Binder design against an Fe2OG dioxygenase domain-containing protein

The target is an Fe2OG dioxygenase domain-containing protein from Pentapetalae.

Target sequence: MGTSKHSDPAFLTILLQDEIGGLQVLHDDQWVNINPISGGLVVNIGDFLQATSNDKLKSVQHRVLTNHVGPRVSVACFFKGETSKSYGPIKELVSDENPPLYKDFSINEYHGKFFSQGLDEKSGLEHFKL

Starting binder: RRRRRVEIEIEEEEDPEDGLVRYTIKPTGPGVSIKRPNGEPLLDLDLNLEVELTRPRGRRRDRRELREPVRVALAARDVGVEVVEALVREALR

Co-folded model of the target and the binder:
Amino acid sequence: MGTSKHSDPAFLTILLQDEIGGLQVLHDDQWVNINPISGGLVVNIGDFLQATSNDKLKSVQHRVLTNHVGPRVSVACFFKGETSKSYGPIKELVSDENPPLYKDFSINEYHGKFFSQGLDEKSGLEHFKL
Amino acid sequence: RRRRRVEIEIEEEEDPEDGLVRYTIKPTGPGVSIKRPNGEPLLDLDLNLEVELTRPRGRRRDRRELREPVRVALAARDVGVEVVEALVREALR
């Protein structure tokens, strides 16, 4: 089962992919294959870690290519925000020399903007930049 | 309680267009709280596990094939907690 290019609207994703693979990440405008390692886990930094870290951590664009060879198994663990809480650059990472790059947002606000823009590749963090 | 059991909800979905059966599993349980040195919350996260098993249609619903993926997902949760904490602490360094 394939997916289009996207970043994760979450803090972190832990992915276990099967031996078939198909995962690619975008690095320097080039798609890089992430080859499966037996027993290995893939760690993807999501949008919320980028926002709360004030860009010290970067969210990764990725996709999964379709494979028709047979059954596919994937396991994903998503670390999402609590719905009732507000998130934004943490104060320890903000200073006069490193001003906040994002306004605070709730999970509902983020998802509302994300889905109201449809599949706009500019969506996500761009709506919350200062 | 300091330690809570994870409760698991299993949803099964069959897609008639691609001929695949998809299982989605959403364990429920306590969130993760990353704390500042003074004990105040720094980040509070909800955990959402998703296991996707896709296979060609043909057999009836057989949940036994989900046992191993679910065990792996729960183990990955514990690893993910450590990774999130490490990444946040590295960003603060």

All structures and binding outcomes here are computed, and none is measured.

Candidate 1. Applied to the starting binder, N to H at position 48 and A to L at 91 are predicted to benefit binding. Binder H48 keeps the backbone hydrogen bond to target F78 and adds packing against it. On the binder's helix, L91 extends beyond target K56 and L57 to reach S53 and L93. Either larger side chain may help by burying more surface. This becomes the parent.

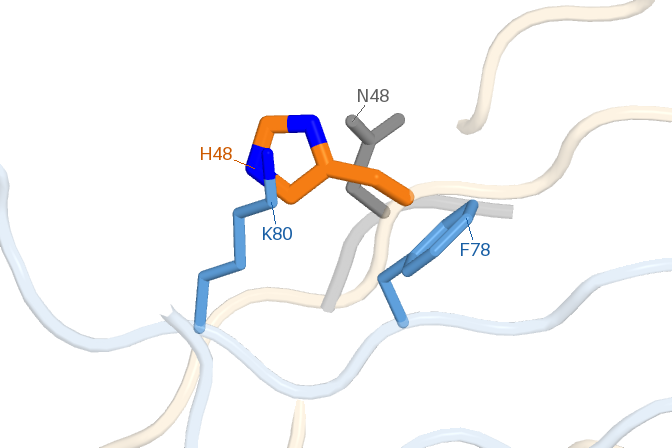
N to H at position 48, with the old side chain gray, the new one orange, and target F78 and K80 blue. Each close-up shows one of several predicted models, with close polar atoms joined by dashes; the discussion ignores those that don't recur across predictions.

Candidate 2. If V to P at position 32, D to E at 46, D to T at 62 and A to F at 76 are introduced, binding is expected to improve. Binder A76 only grazes the target, whereas F76 rests against target L16 and L41. Binder positions 32 and 46 keep their partners, and 62 stays outside the interface. The ring's hydrophobic packing is a plausible cause, though it is not tested alone. All four swaps carry forward.

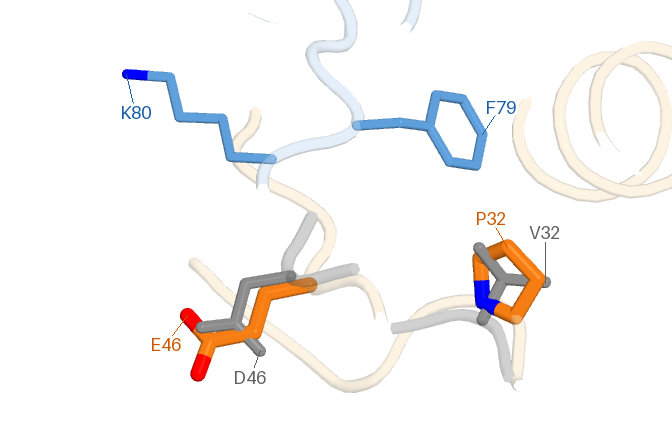
D to E at position 46 and V to P at 32, with target F79 and K80.

Candidate 3. As a result of L to F at position 49, A to G at 73, V to R at 79 and L to M at 92, predicted affinity is lost. Binder R79 gives up valine's contact with target L41, and glycine may loosen the helix. Binder F49 still meets target C77, while M92 adds target I90. The parent stays.

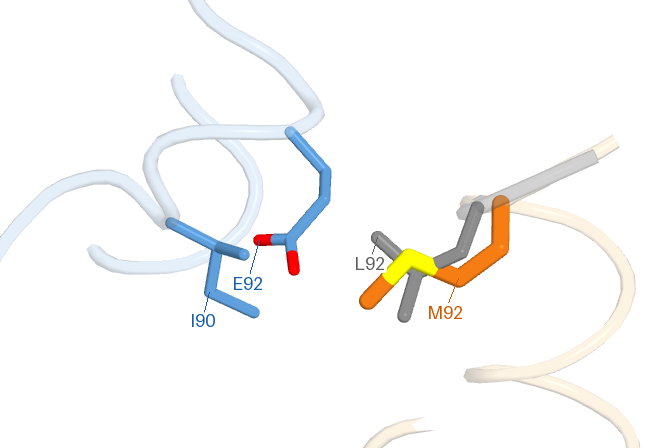
L to M at position 92, with target I90 and E92.

Candidate 4. The variant with L to A at position 47, T to S at 54 and V to I at 84 gives a predicted affinity gain. Binder A47 lets go of target C77 but keeps F79, and the other two retain their partners. Elsewhere, binder F76 gains target L15 and V75, and binder R77 gains target F79. A smaller residue at 47 may let the helix settle closer. This is the new parent.

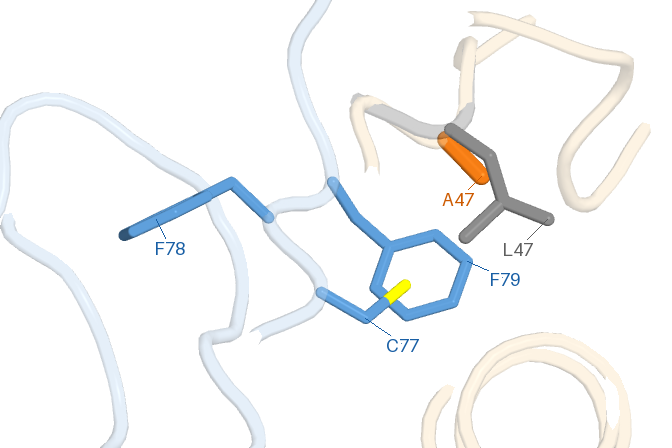
L to A at position 47, with target C77, F78 and F79.

Candidate 5. Applied to the parent, H to D at position 48 and L to T at 49 are predicted to be strongly detrimental to binding. Binder D48 holds its backbone bond but stops packing against target K80, despite their opposite charges. Binder T49 still touches target C77, but probably covers this nonpolar spot less well. Neither swap is kept.

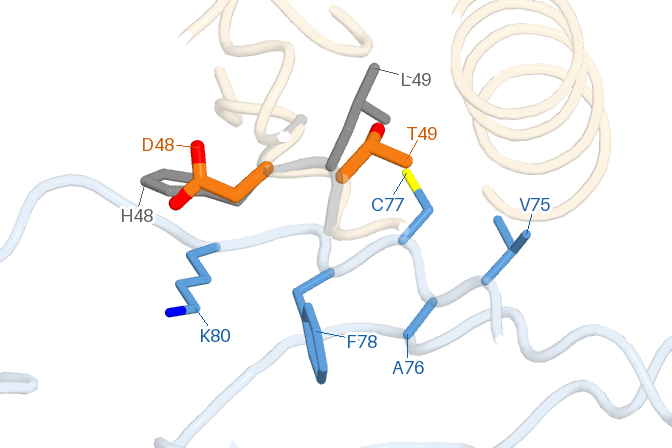
H to D at position 48 and L to T at 49, with target C77, F78 and K80.

Candidate 6. If L to R at position 20, E to L at 52 and L to V at 53 are introduced, modelled binding weakens sharply. Binder position 20 trades contact with target G70 for a positive charge near target R72, suggesting repulsion. Binder L52 preserves the backbone bond to target S74, and V53 sits against target V73. The parent stands.

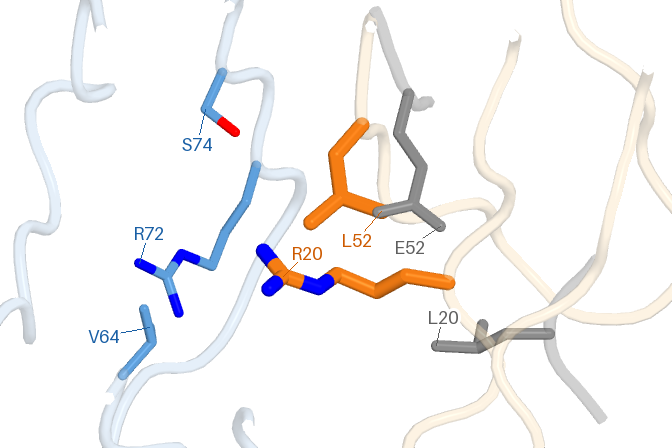
L to R at position 20 and E to L at 52, with target V64, R72 and S74, the old binder overlaid on the new pose.

Candidate 7. As a result of L to F at position 42, L to E at 45, G to K at 80 and V to H at 81, much predicted affinity is lost. The binder cannot be placed reliably, so its new contacts are unknown. In the parent these positions lie by target I90, F11, L12 and F79, a nonpolar surface likely to disfavor buried charges. The swaps are dropped.

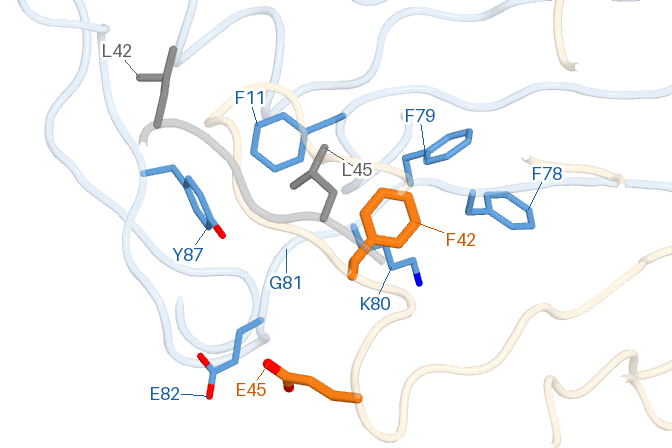
L to E at position 45 and L to F at 42, overlaid on the parent's pose, with target residues including F11, K80 and Y87.

Candidate 8. The variant with E to D at position 50 and R to K at 55 comes out near parity in predicted affinity. Both swaps conserve charge. The shorter binder D50 loses packing with target F78 but keeps its backbone bond to A76, and binder position 55 still only brushes target P71. The parent is retained.

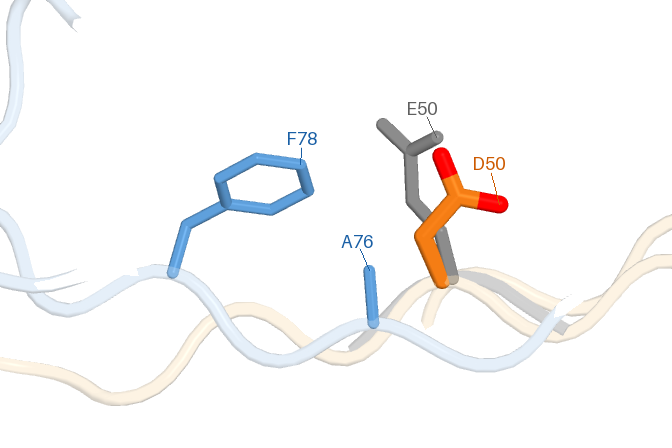
E to D at position 50, with target A76 and F78.

Candidate 9. Applied to the parent, P to T at position 32 and R to Y at 36 are predicted to harm binding greatly. Binder T32 no longer holds against target F79. Binder Y36 hydrogen-bonds to target E92, but being neutral it cannot reproduce arginine's salt bridge. Either loss could matter, and both swaps are discarded.

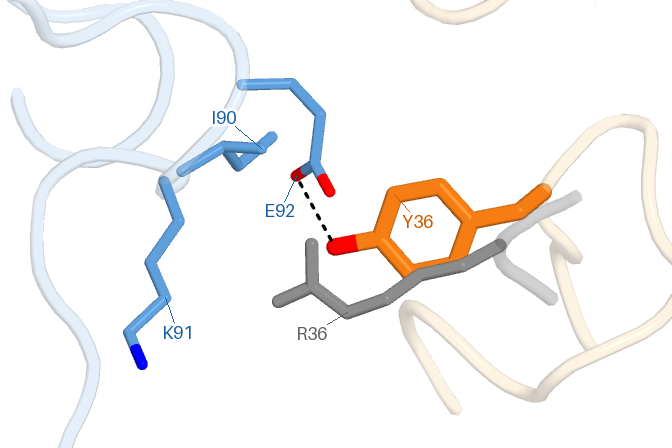
R to Y at position 36, with target I90, K91 and E92.

Candidate 10. If E to M at position 50, V to H at 51 and L to Y at 91 are introduced, binding is expected to weaken greatly. No dependable pose emerges to explain why. One possibility is that tyrosine fits poorly where binder L91 nestles among target S53, K56, L57 and L93. The parent stays.

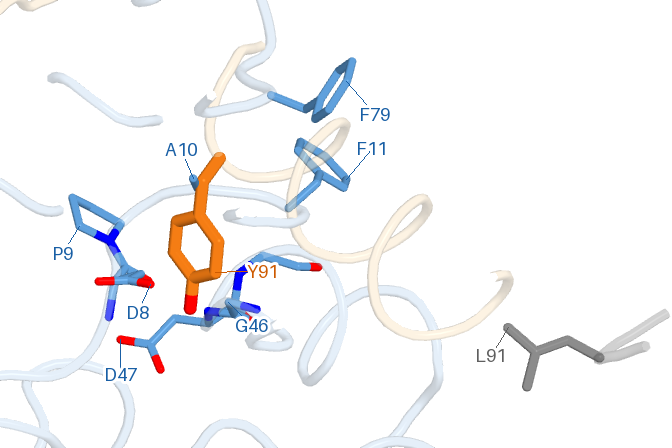
L to Y at position 91, overlaid on the parent's pose, with target residues including F11, F48 and F79.

Candidate 11. As a result of L to V at position 43, E to D at 46, V to L at 72 and L to D at 87, predicted affinity falls steeply. Binder V43 and D46 keep the existing contacts, and L72 makes no lasting one. Binder D87 loses target L57, a likely cost of offering a carboxylate to a hydrophobic partner. Nothing carries forward.

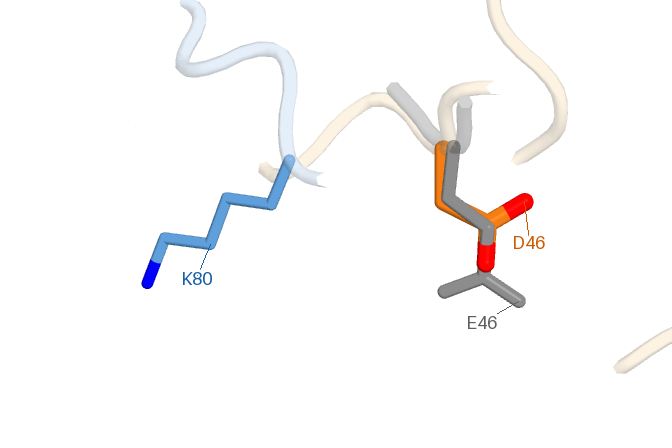
E to D at position 46, with target K80.

Candidate 12. The variant with E to Y at position 46, R to M at 77 and I to W at 84 shows a large predicted affinity loss. Binder Y46 keeps the backbone bond to target K80, but positions 77 and 84 both leave target F79. Binder W84 reaches target L49, and other helix contacts shift, as though its bulk displaces the helix. The parent is unchanged.

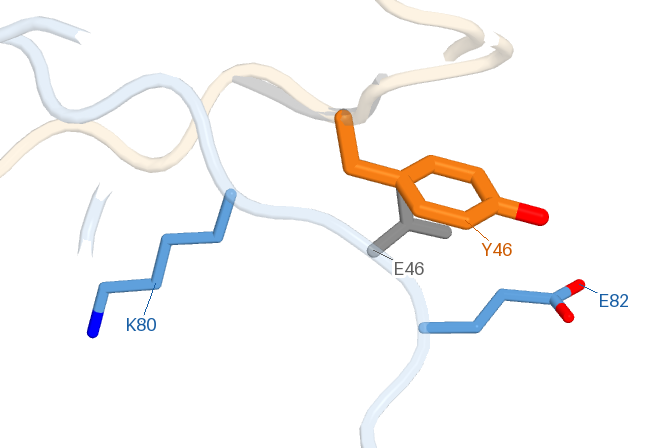
E to Y at position 46, with target K80 and E82.

Candidate 13. Applied together, L to Y at position 20, H to K at 48, A to G at 73 and I to T at 84 are predicted to be highly detrimental to binding. The pose is too uncertain to read. Judging from the parent, binder K48 could repel target K80, and binder T84 would bring a hydroxyl to target L12 and F79. The swaps are set aside.

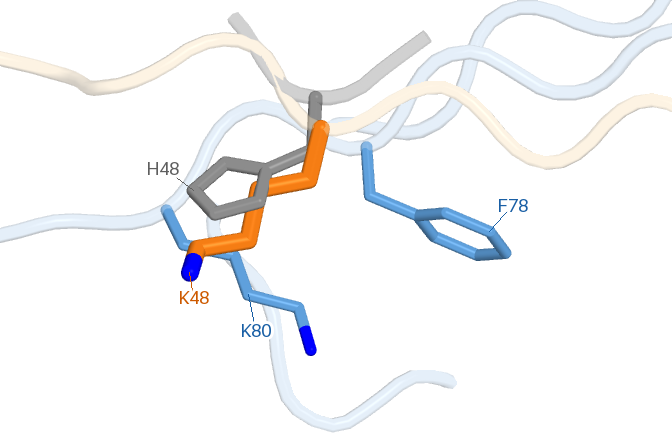
H to K at position 48, with target F78 and K80.

Candidate 14. If A to M at position 47 and I to V at 84 are introduced, computed binding weakens. Binder M47 still meets target F79, but V84 does not, and binder F76 loses target L15. This roughly reverses two of candidate 4's swaps, supporting the pairing of a small residue at 47 with isoleucine at 84 without separating their effects. The parent stands.

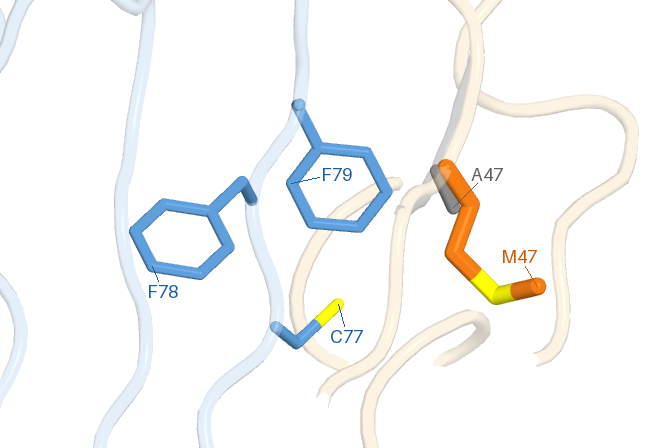
A to M at position 47, with target C77, F78 and F79.

Candidate 15. As a result of L to Y at position 20, L to S at 42 and L to W at 43, predicted affinity drops heavily. Binder Y20 touches target M1 instead of G70. Binder S42 exchanges packing against target I90 for a backbone hydrogen bond to K85, while binder W43 adds target T52 and I90. Binder A47 loses target F79, so the new contacts may come at the cost of the strand's fit. None of the swaps is kept.

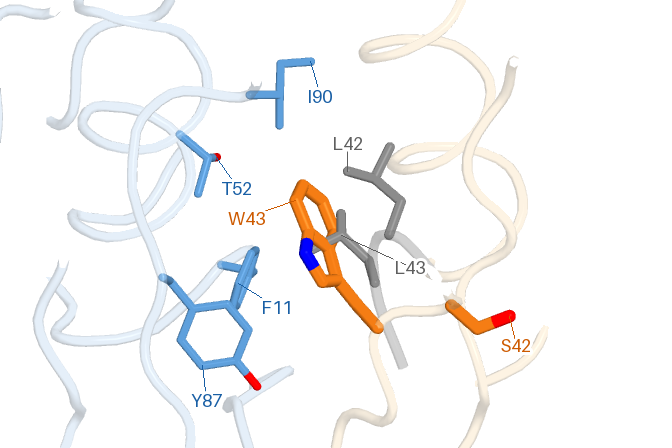
L to W at position 43 and L to S at 42, with target F11, T52, Y87 and I90.

Candidate 16. The variant with L to A at position 42 and V to E at 79 gives a large predicted affinity loss. Binder A42 no longer reaches target I90, and binder E79 leaves target I14 and only skims L41. Both remove hydrophobic packing, which probably explains the result. The parent stays.

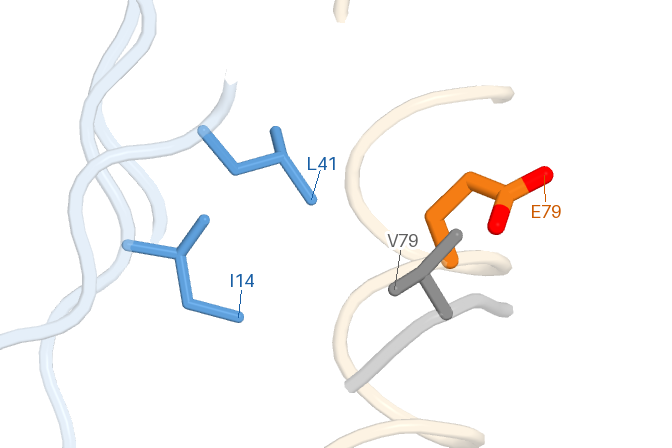
V to E at position 79, with target I14 and L41.

The best design is candidate 4, which also carries the swaps of candidates 1 and 2. It is predicted to bind far better than the start, with a confidently modelled interface.

Final binder: RRRRRVEIEIEEEEDPEDGLVRYTIKPTGPGPSIKRPNGEPLLDLEAHLEVELSRPRGRRRTRRELREPVRVALAFRDVGVEVIEALVRELLR

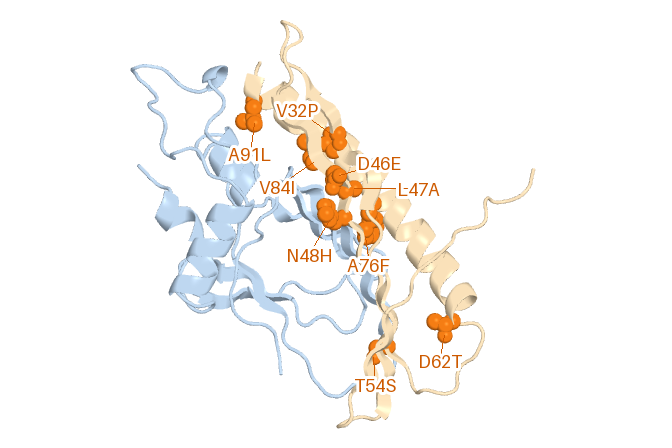
The final complex, with the target pale blue, the binder pale orange and side chains that differ from the start as orange spheres.

The predictions favor a binder strand whose positions 46, 48, 50, 52 and 54 pair through the backbone with target K80, F78, A76, S74 and R72. Along that strand they favor histidine at 48, a small residue at 47, and leucines at 42, 43, 45 and 49 to cover target I90, Y87, F11 and C77.

On the binder's helix, they favor an aromatic ring at 76 against target I14, L15, L16, L41 and V75, with aliphatic side chains at 79, 84, 87 and 91 facing target I14, L12, F79 and L57. Binder P32 adds cover for target F79, and binder R36 supplies a salt bridge to target E92.

The predictions disfavor charge at binder positions 45, 79 and 87, a positive side chain near target R72, shrinking binder L42, and tryptophan at 43 or 84. Because every candidate combines swaps, each single-position preference remains an inference.